The binder covers a surface of PqqD where an exposed, valine-rich strand runs beside a hydrophobic hollow between helices, with charged side chains around the rim. This target is the peptide chaperone of pyrroloquinoline quinone biosynthesis, here from Actinomycetes, and the binder is a nanobody of 121 residues.

Target sequence: MPSIKPIRTEKRVRTEKRAVGERGSTAMTSSSRPKLASHMRMRFDPVRQQHVLLGPESVVVLNQTGADILAVCDGRRTVADIVAALRGRYDRVIDEDVRLFLARLAAKRCVEICVEIDDE

Starting nanobody: QVQLQESGGGLVQPGGSLRLSCAASGRTISTDDVSWFRQAPGKEREFVATAYVIAGKAFYADSVQGRFTVSRDNAKNTVYLQMNSLKPEDTAVYYCAIFVLRRFEYSAEYWGQGTQVTVSS

Structure prediction before any mutation:
Amino acid sequence: MPSIKPIRTEKRVRTEKRAVGERGSTAMTSSSRPKLASHMRMRFDPVRQQHVLLGPESVVVLNQTGADILAVCDGRRTVADIVAALRGRYDRVIDEDVRLFLARLAAKRCVEICVEIDDE
Amino acid sequence: QVQLQESGGGLVQPGGSLRLSCAASGRTISTDDVSWFRQAPGKEREFVATAYVIAGKAFYADSVQGRFTVSRDNAKNTVYLQMNSLKPEDTAVYYCAIFVLRRFEYSAEYWGQGTQVTVSS
């Protein structure tokens, strides 16, 4: 049995391409489904002994926790699911910190938010 | 408040050399990593090099490895990019950026205005 159950939401989802939050709030919420943008590559930096996220417009050095958060960002897990997936390893990683981290990466186009396509 | 000013760009023949400067004000950069990026016309901005705080340590894009060298002068609050053996494909606007430490990541957040490098006969 896989250690992580499939996310039940199979609604149509598309990547949101606009910048995160223009009115002082972010689009990254506990229900957001983030994923690493497809043009980004993770490489190991031997000088820092840390993972580095590389893309056209960004260089992001990740500590171990940051790398582990991104490893479970698959466009299907919500931020709440991601926090839950990390609980066994990181007691002090909370929803707000994860949301702020992912919002900063989304602003750099390193992370994309997959949203439901609804007519509201 | 925090300002970065690149300089030292210009027109140079293939095989030539240029030295770019990134001077900072409003923030002491002796404790910050500084990266260089470049953007050619019609292309996305790309990473070039990082000058680490650790003396003599740097990280380079594959396309510039062995030709470009970063260095810093903390007394002048300045980082340099020495570009040797320049090629036409090095033609671009070059930007510097200062890294900011956050809880899970360390990344470039303050950017300069850029300086043009043109490699052409």
């Amino acid at each position: 049995m896989p250690s992580i159950k499939p996310i039940r939401t199979e609604k149509r989802v598309r990547t949101e391409k606009r910048a995160v939050g223009e009115r002082g709030s972010t689009a990254m919420t506990s229900s957001s489904r983030p994923k690493l943008a497809s043009h980004m590559r993770m490489r190991f930096d031997p000088v820092r002994q840390q993972h580095v996220l590389l893309g056209p417009e960004s260089v992001v050095v990740l500590n171990q926790t940051g790398a582990d958060i991104l490893a479970v960002c698959d466009g299907r897990r919500t931020v709440a699911d991601i926090v839950a997936a990390l609980r066994g390893r990181y007691d002090r990683v909370i929803d707000e910190d994860v949301r702020l981290f992912l919002a900063r990466l989304a602003a750099k186009r390193c992370v994309e938010i997959c949203v439901e396509i609804d007519d509201e | 408040q925090v300002q970065l000013q690149e300089s030292g760009g210009g027109l140079v023949q293939p095989g030539g050399s240029l030295r770019l400067s990134c001077a900072a004000s409003g923030r002491t950069i002796s404790t910050d990593d500084v990266s260089w990026f470049r953007q050619a016309p019609g292309k996305e901005r790309e990473f070039v090099a990082t000058a680490y705080v650790i003396a003599g340590k740097a990280f380079y894009a594959d396309s510039v490895q062995g030709r470009f060298t970063v260095s810093r002068d903390n007394a002048k609050n300045t980082v340099y990019l020495q570009m040797n053996s320049l090629k036409p494909e090095d033609t671009a606007v070059y930007y510097c950026a200062i890294f900011v430490l956050r809880r899970f990541e360390y990344s470039a957040e303050y950017w300069g205005q850029g300086t043009q490098v043109t490699v052409s006969s």

All structures and outcomes here are computed from predicted interfaces, not measured. Each mutant is made from, and compared with, the reference: the best design so far, initially the starting nanobody.

## Mutant 1: F99W/F104L

Both mutations fall in the binder's CDR3. F99 rests on target V59, while F104 sits among target T65, G66, I69, D97 and F101 and makes a backbone hydrogen bond with N63.

Predicted affinity following F99W/F104L turns out far lower. No reliable pose emerges. Leucine may fill the hollow less well than a phenyl ring, but this pair cannot separate the two effects.

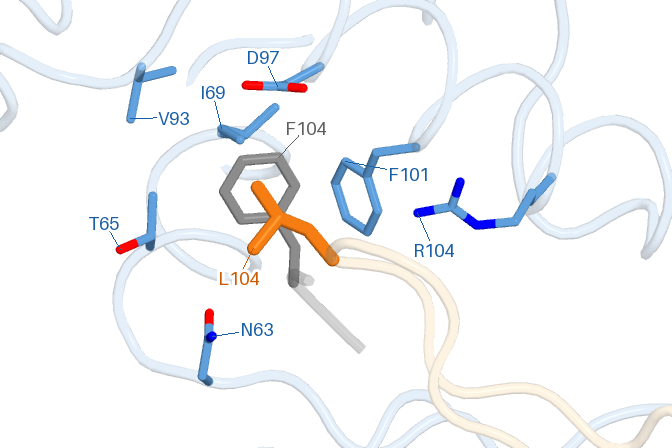
F104L laid onto the earlier pose, with the old side chain gray, the new one orange and target residues, including T65, I69 and F101, blue. The close-ups each come from a single predicted structure, whose polar contacts are dashed; the description keeps to bonds found in a majority of the models.

## Mutant 2: Y52F

Binder Y52, in CDR2, hydrogen-bonds to target D45 and lies against V47 and R48.

After Y52F, the binder is expected to show a large loss in affinity relative to the reference. It cannot be placed with confidence. Only a hydroxyl has gone, but whether that group matters for contact or for the binder's own shape is unresolved.

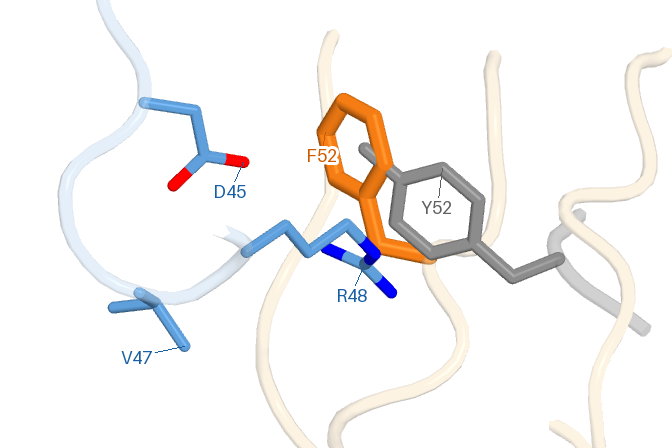
Y52F beside target D45, V47 and R48.

## Mutant 3: F104L/S107N

In CDR3, binder F104 occupies the hollow between the helices, and S107 touches V60 on the target strand.

Compared with the reference, the binder carrying F104L/S107N shows a large predicted loss of affinity. Its pose is uncertain. Suspicion falls on F104L, shared with mutant 1, although the larger asparagine could also fit poorly against the strand.

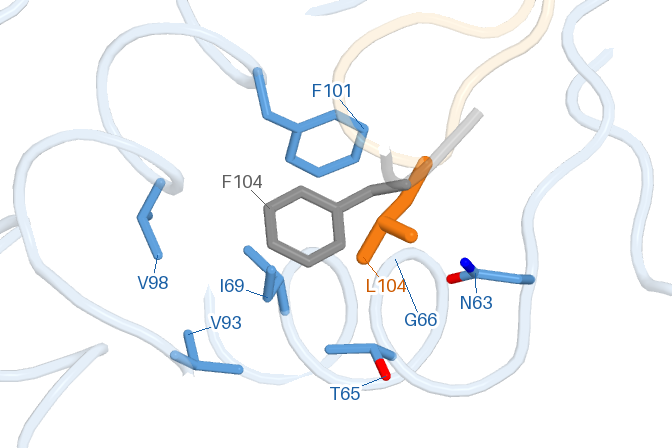
F104L laid onto the earlier pose, near target T65, G66, I69 and F101.

## Mutant 4: F59G/F99W

Binder F59, in CDR2, leans on target L54, and binder F99 lies on target V59.

All told, the F59G/F99W mutant is predicted to bind more strongly, and it becomes the reference. W99 spans target V59 and V61, while G59 has no lasting contact. The pose shifts: binder A108 gains a backbone hydrogen bond with target V59, and binder E44 leaves target P56.

The broader indole plausibly covers the valines better, and removing the ring at 59 may let the binder resettle, but neither mutation is tested alone. That W99 is tolerated here further implicates F104L in mutant 1.

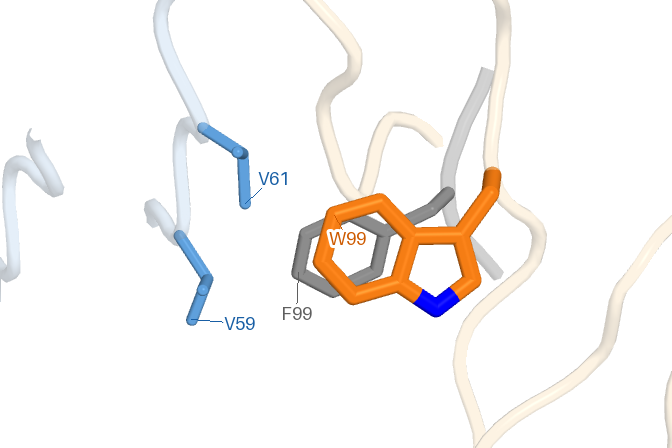
F99W with target V59 and V61.

## Mutant 5: A108P

Binder A108, in CDR3, pairs its backbone with that of target V59.

What A108P produces is tighter predicted binding, so the reference now carries F59G/F99W/A108P. Proline has no amide hydrogen to donate, and the hydrogen bond gives way to packing against target V59. As the pose shifts, the framework engages: binder Q39 hydrogen-bonds to target E57, R45 lies against the same glutamate, and E44 returns to target P56. The ring probably suits the nonpolar strand and may also stiffen the loop in a useful shape.

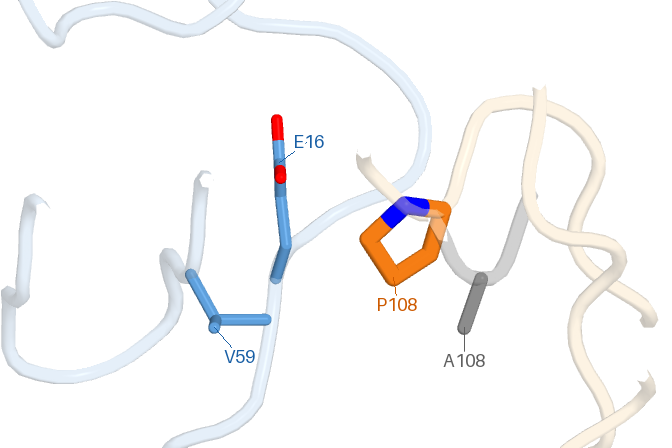
A108P with target E16 and V59.

## Mutant 6: D33S/S107P

Binder D33, in CDR1, forms a salt bridge with target R48 in the starting design but has no steady partner in the reference. Binder S107 still touches target V60.

Against the target, the D33S/S107P mutant is predicted to perform far worse than the reference. No dependable pose is found. A proline directly before P108 may overconstrain the segment that follows the target strand, though a contribution from D33S cannot be excluded.

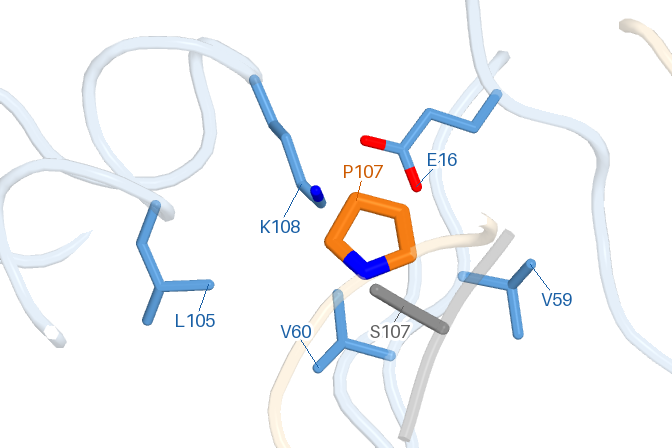
S107P laid onto the earlier pose, near target V59, V60, L105 and K108.

## Mutant 7: A58T/R103G

Binder A58, in CDR2, makes no consistent contact. In CDR3, R103 forms a salt bridge with target D97 and hydrogen-bonds to the backbone of target R92, while its own backbone bonds to target N63.

Computed affinity following A58T/R103G turns out lower. T58 remains unengaged, G103 only grazes target N63 and R104, and in the shifted pose binder F104 loses a contact it has in the reference, with target V93. The likely cost is the arginine's polar hold on the rim, although the mutations are not separated.

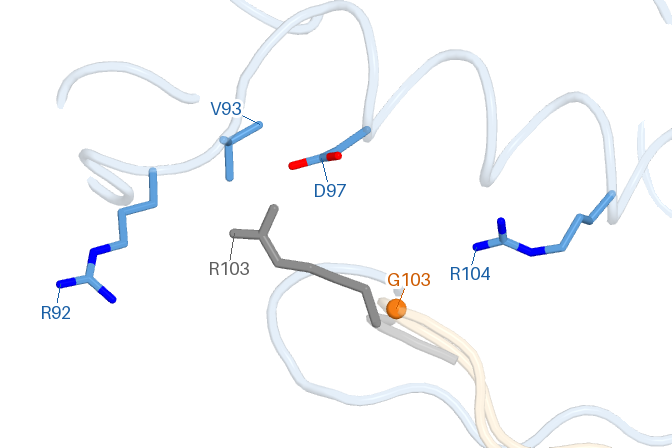
R103G with target R92, V93, D97 and R104.

## Mutant 8: F104Y/Y106R

Binder F104 fills the hollow, and its CDR3 neighbour Y106 pairs backbone to backbone with target V61.

After F104Y/Y106R, the binder is expected to lose much of its affinity relative to the reference. The model gives no trustworthy placement. Burying a hydroxyl in a largely nonpolar site could be costly, and arginine could disturb the strand pairing; either might account for the result.

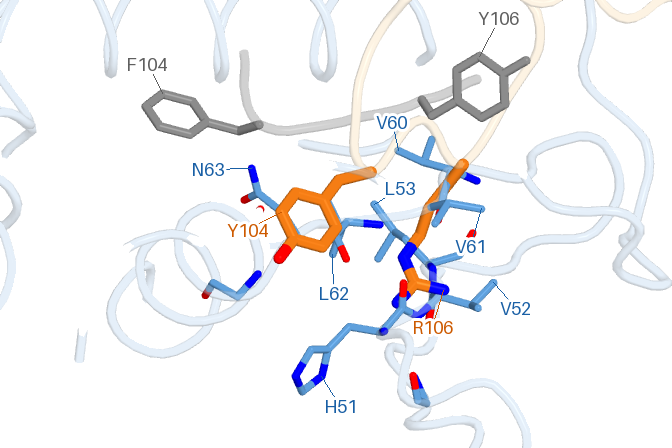
F104Y/Y106R laid onto the earlier pose, with target residues including R43, V60, V61, L62 and N63.

## Mutant 9: F104M

Here binder F104 alone changes. In the reference it contacts target T65, G66, I69, V93, D97 and F101.

Compared with the reference, the binder carrying F104M shows a steep loss of modelled affinity. There is no convincing pose from which to read new contacts. Methionine is nonpolar but flexible and lacks a flat face, which suggests that hydrophobicity alone does not satisfy this site.

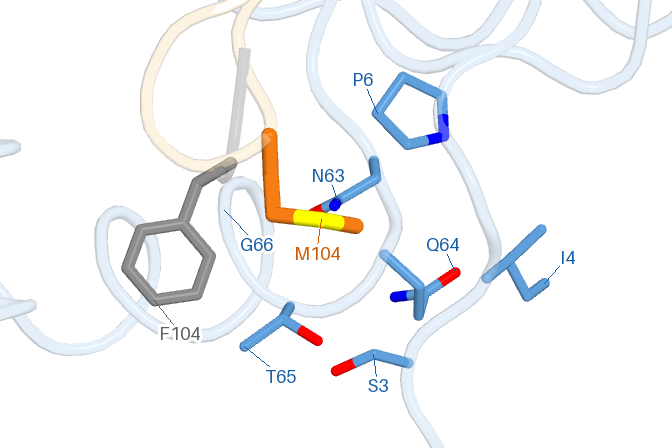
F104M laid onto the earlier pose, near target N63, Q64, T65 and G66.

## Mutant 10: F104T

Small, polar threonine replaces binder F104 between the target helices.

All told, the F104T mutant is predicted to bind far more weakly. The binder adopts a different pose, in which T104 has no stable contact with the target. Threonine is probably too short and too polar to anchor the loop as the ring does.

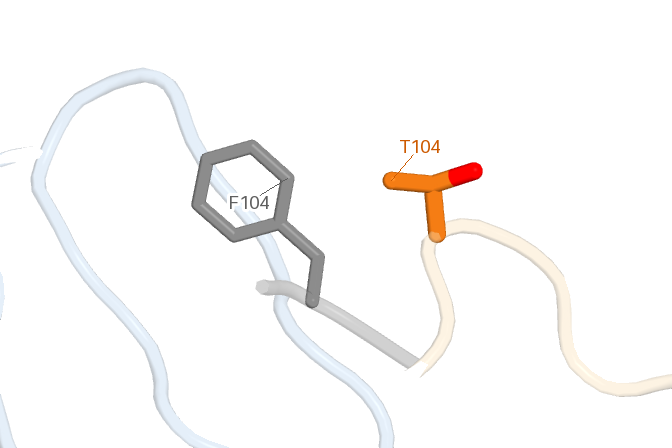
F104T, with the old binder laid onto the new pose and no target residue close enough to be drawn.

## Mutant 11: F104L

Leucine replaces binder F104, this time as a single mutation, at the site bounded by target I69, V93 and F101.

What F104L produces is much weaker predicted binding. The complex has no well-defined pose. This mutation could therefore suffice to explain mutants 1 and 3, presumably because a branched aliphatic group cannot reproduce the reach and flatness of a phenyl ring.

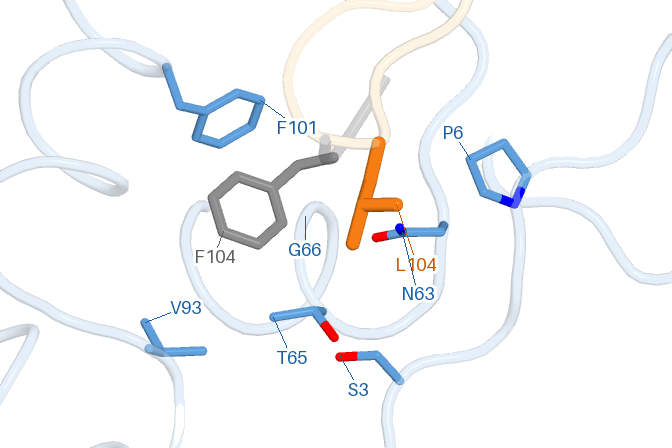
F104L laid onto the earlier pose, near target N63, T65, V93 and F101.

## Mutant 12: F104V

Valine takes the place of binder F104, which lies against both flanking target helices and bonds through its backbone to target N63.

The F104V mutant is computed to perform far worse against the target than the reference. Its position cannot be established. Valine has roughly threonine's shape without the hydroxyl, so their shared outcome points to size and shape more than polarity.

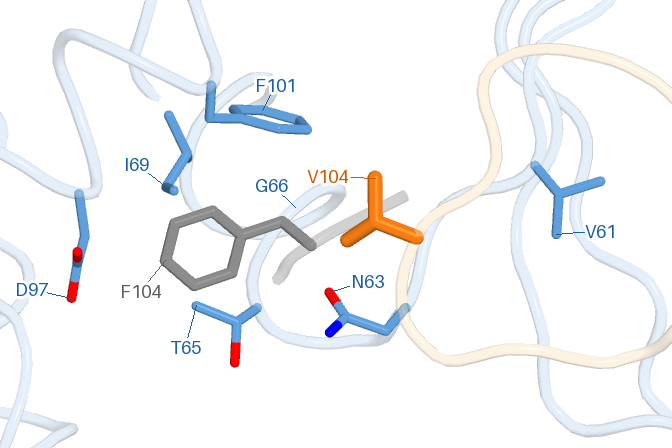
F104V with target N63, T65, G66, I69, D97 and F101.

## Mutant 13: Y52R/R103G

Binder Y52 has no persistent target contact in the current reference, whereas R103 holds target N63, R92 and D97.

Predicted affinity following Y52R/R103G turns out far lower. R52 merely brushes target R48, and G103 scarcely reaches target N63 and R104. The pose shifts, separating binder R45 from target E57 and binder F104 from target V93. The loss exceeds that of mutant 7, which shares R103G, so replacing Y52 probably carries a cost of its own.

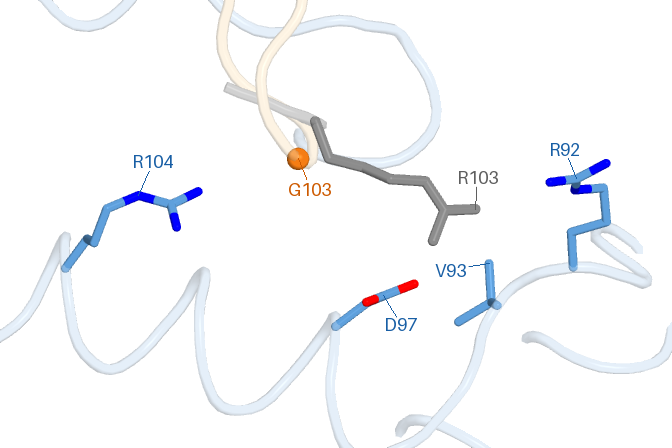
R103G near target R92, V93, D97 and R104.

## Mutant 14: Y52F

The hydroxyl of binder Y52 is removed again, now in a design where it no longer bonds to target D45.

After Y52F, the binder is expected to show a large drop in affinity relative to the reference. F52 has no steady contact either, but the pose shifts and binder R103 loses its hydrogen bond to the backbone of target R92. Local contacts do not explain the result. Taken together, the mutants at 52 hint that tyrosine supports the binder's own conformation.

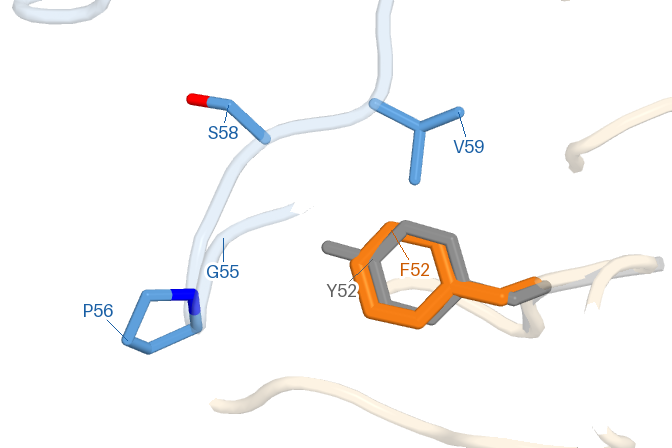
Y52F, with the old binder laid onto the new pose, near target G55, P56, S58 and V59.

## Mutant 15: F104A

Alanine trims the side chain of binder F104, the occupant of the target's hollow, to a methyl group.

Compared with the reference, the binder carrying F104A shows a large loss of predicted affinity. It takes a different pose, with A104 only skimming target V60, V61 and K108. As with threonine, the move suggests that the ring helps decide where the whole binder sits.

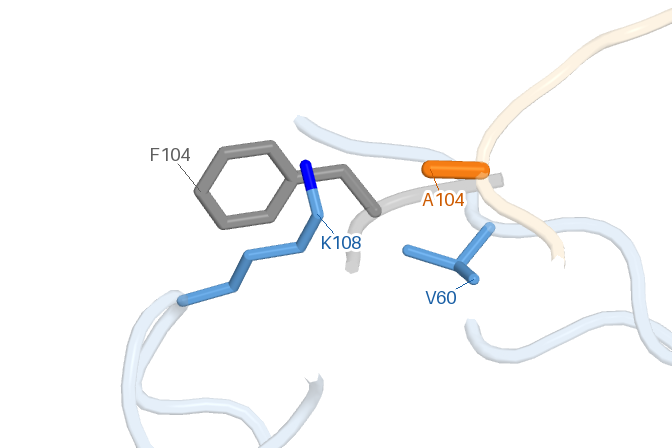
F104A, with the old binder laid onto the new pose, near target V60 and K108.

## The resulting design

The best design is mutant 5, carrying F59G/F99W/A108P. It is predicted to bind far better than the starting nanobody, and its interface is modelled with confidence.

Final nanobody: QVQLQESGGGLVQPGGSLRLSCAASGRTISTDDVSWFRQAPGKEREFVATAYVIAGKAGYADSVQGRFTVSRDNAKNTVYLQMNSLKPEDTAVYYCAIWVLRRFEYSPEYWGQGTQVTVSS

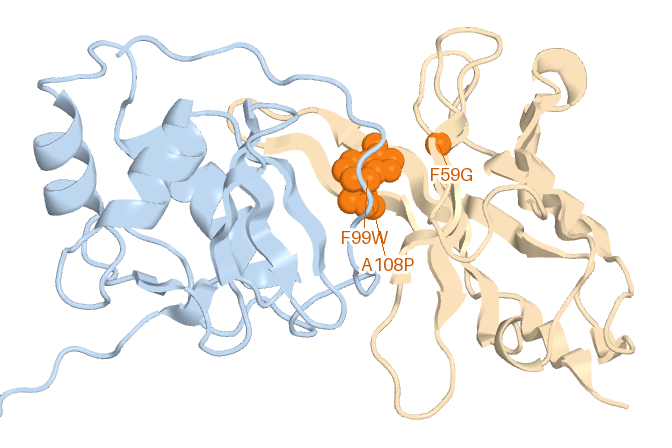
The whole final complex, with the target pale blue, the binder pale orange and the side chains that differ from the start as orange spheres.

## What the target asks of a binder

The predictions favor a CDR3 anchored by phenylalanine at 104 in the hollow between the helices. Charged neighbours meet the rim: binder R103 pairs with target D97, E105 with target R104, and E109 with target K108, though neither glutamate is tested by mutation.

Along the target strand, the favored design pairs the backbone of binder Y106 with V61, sets a small serine at 107 against V60, and covers V59 with the rings of W99 and P108. Glycine at binder position 59 accompanies W99, with their separate contributions unknown. The framework widens the interface: F37 and F47 meet target V13, E44 forms a salt bridge with target R14, W111 rests on target T15, and Q39 and R45 engage target E57.

The predictions disfavor smaller or non-aromatic side chains at binder position 104, and replacement of Y52 even where it makes no steady contact. R103G, D33S/S107P and F104Y/Y106R also look best avoided, with the caution that the evidence comes only from double mutants.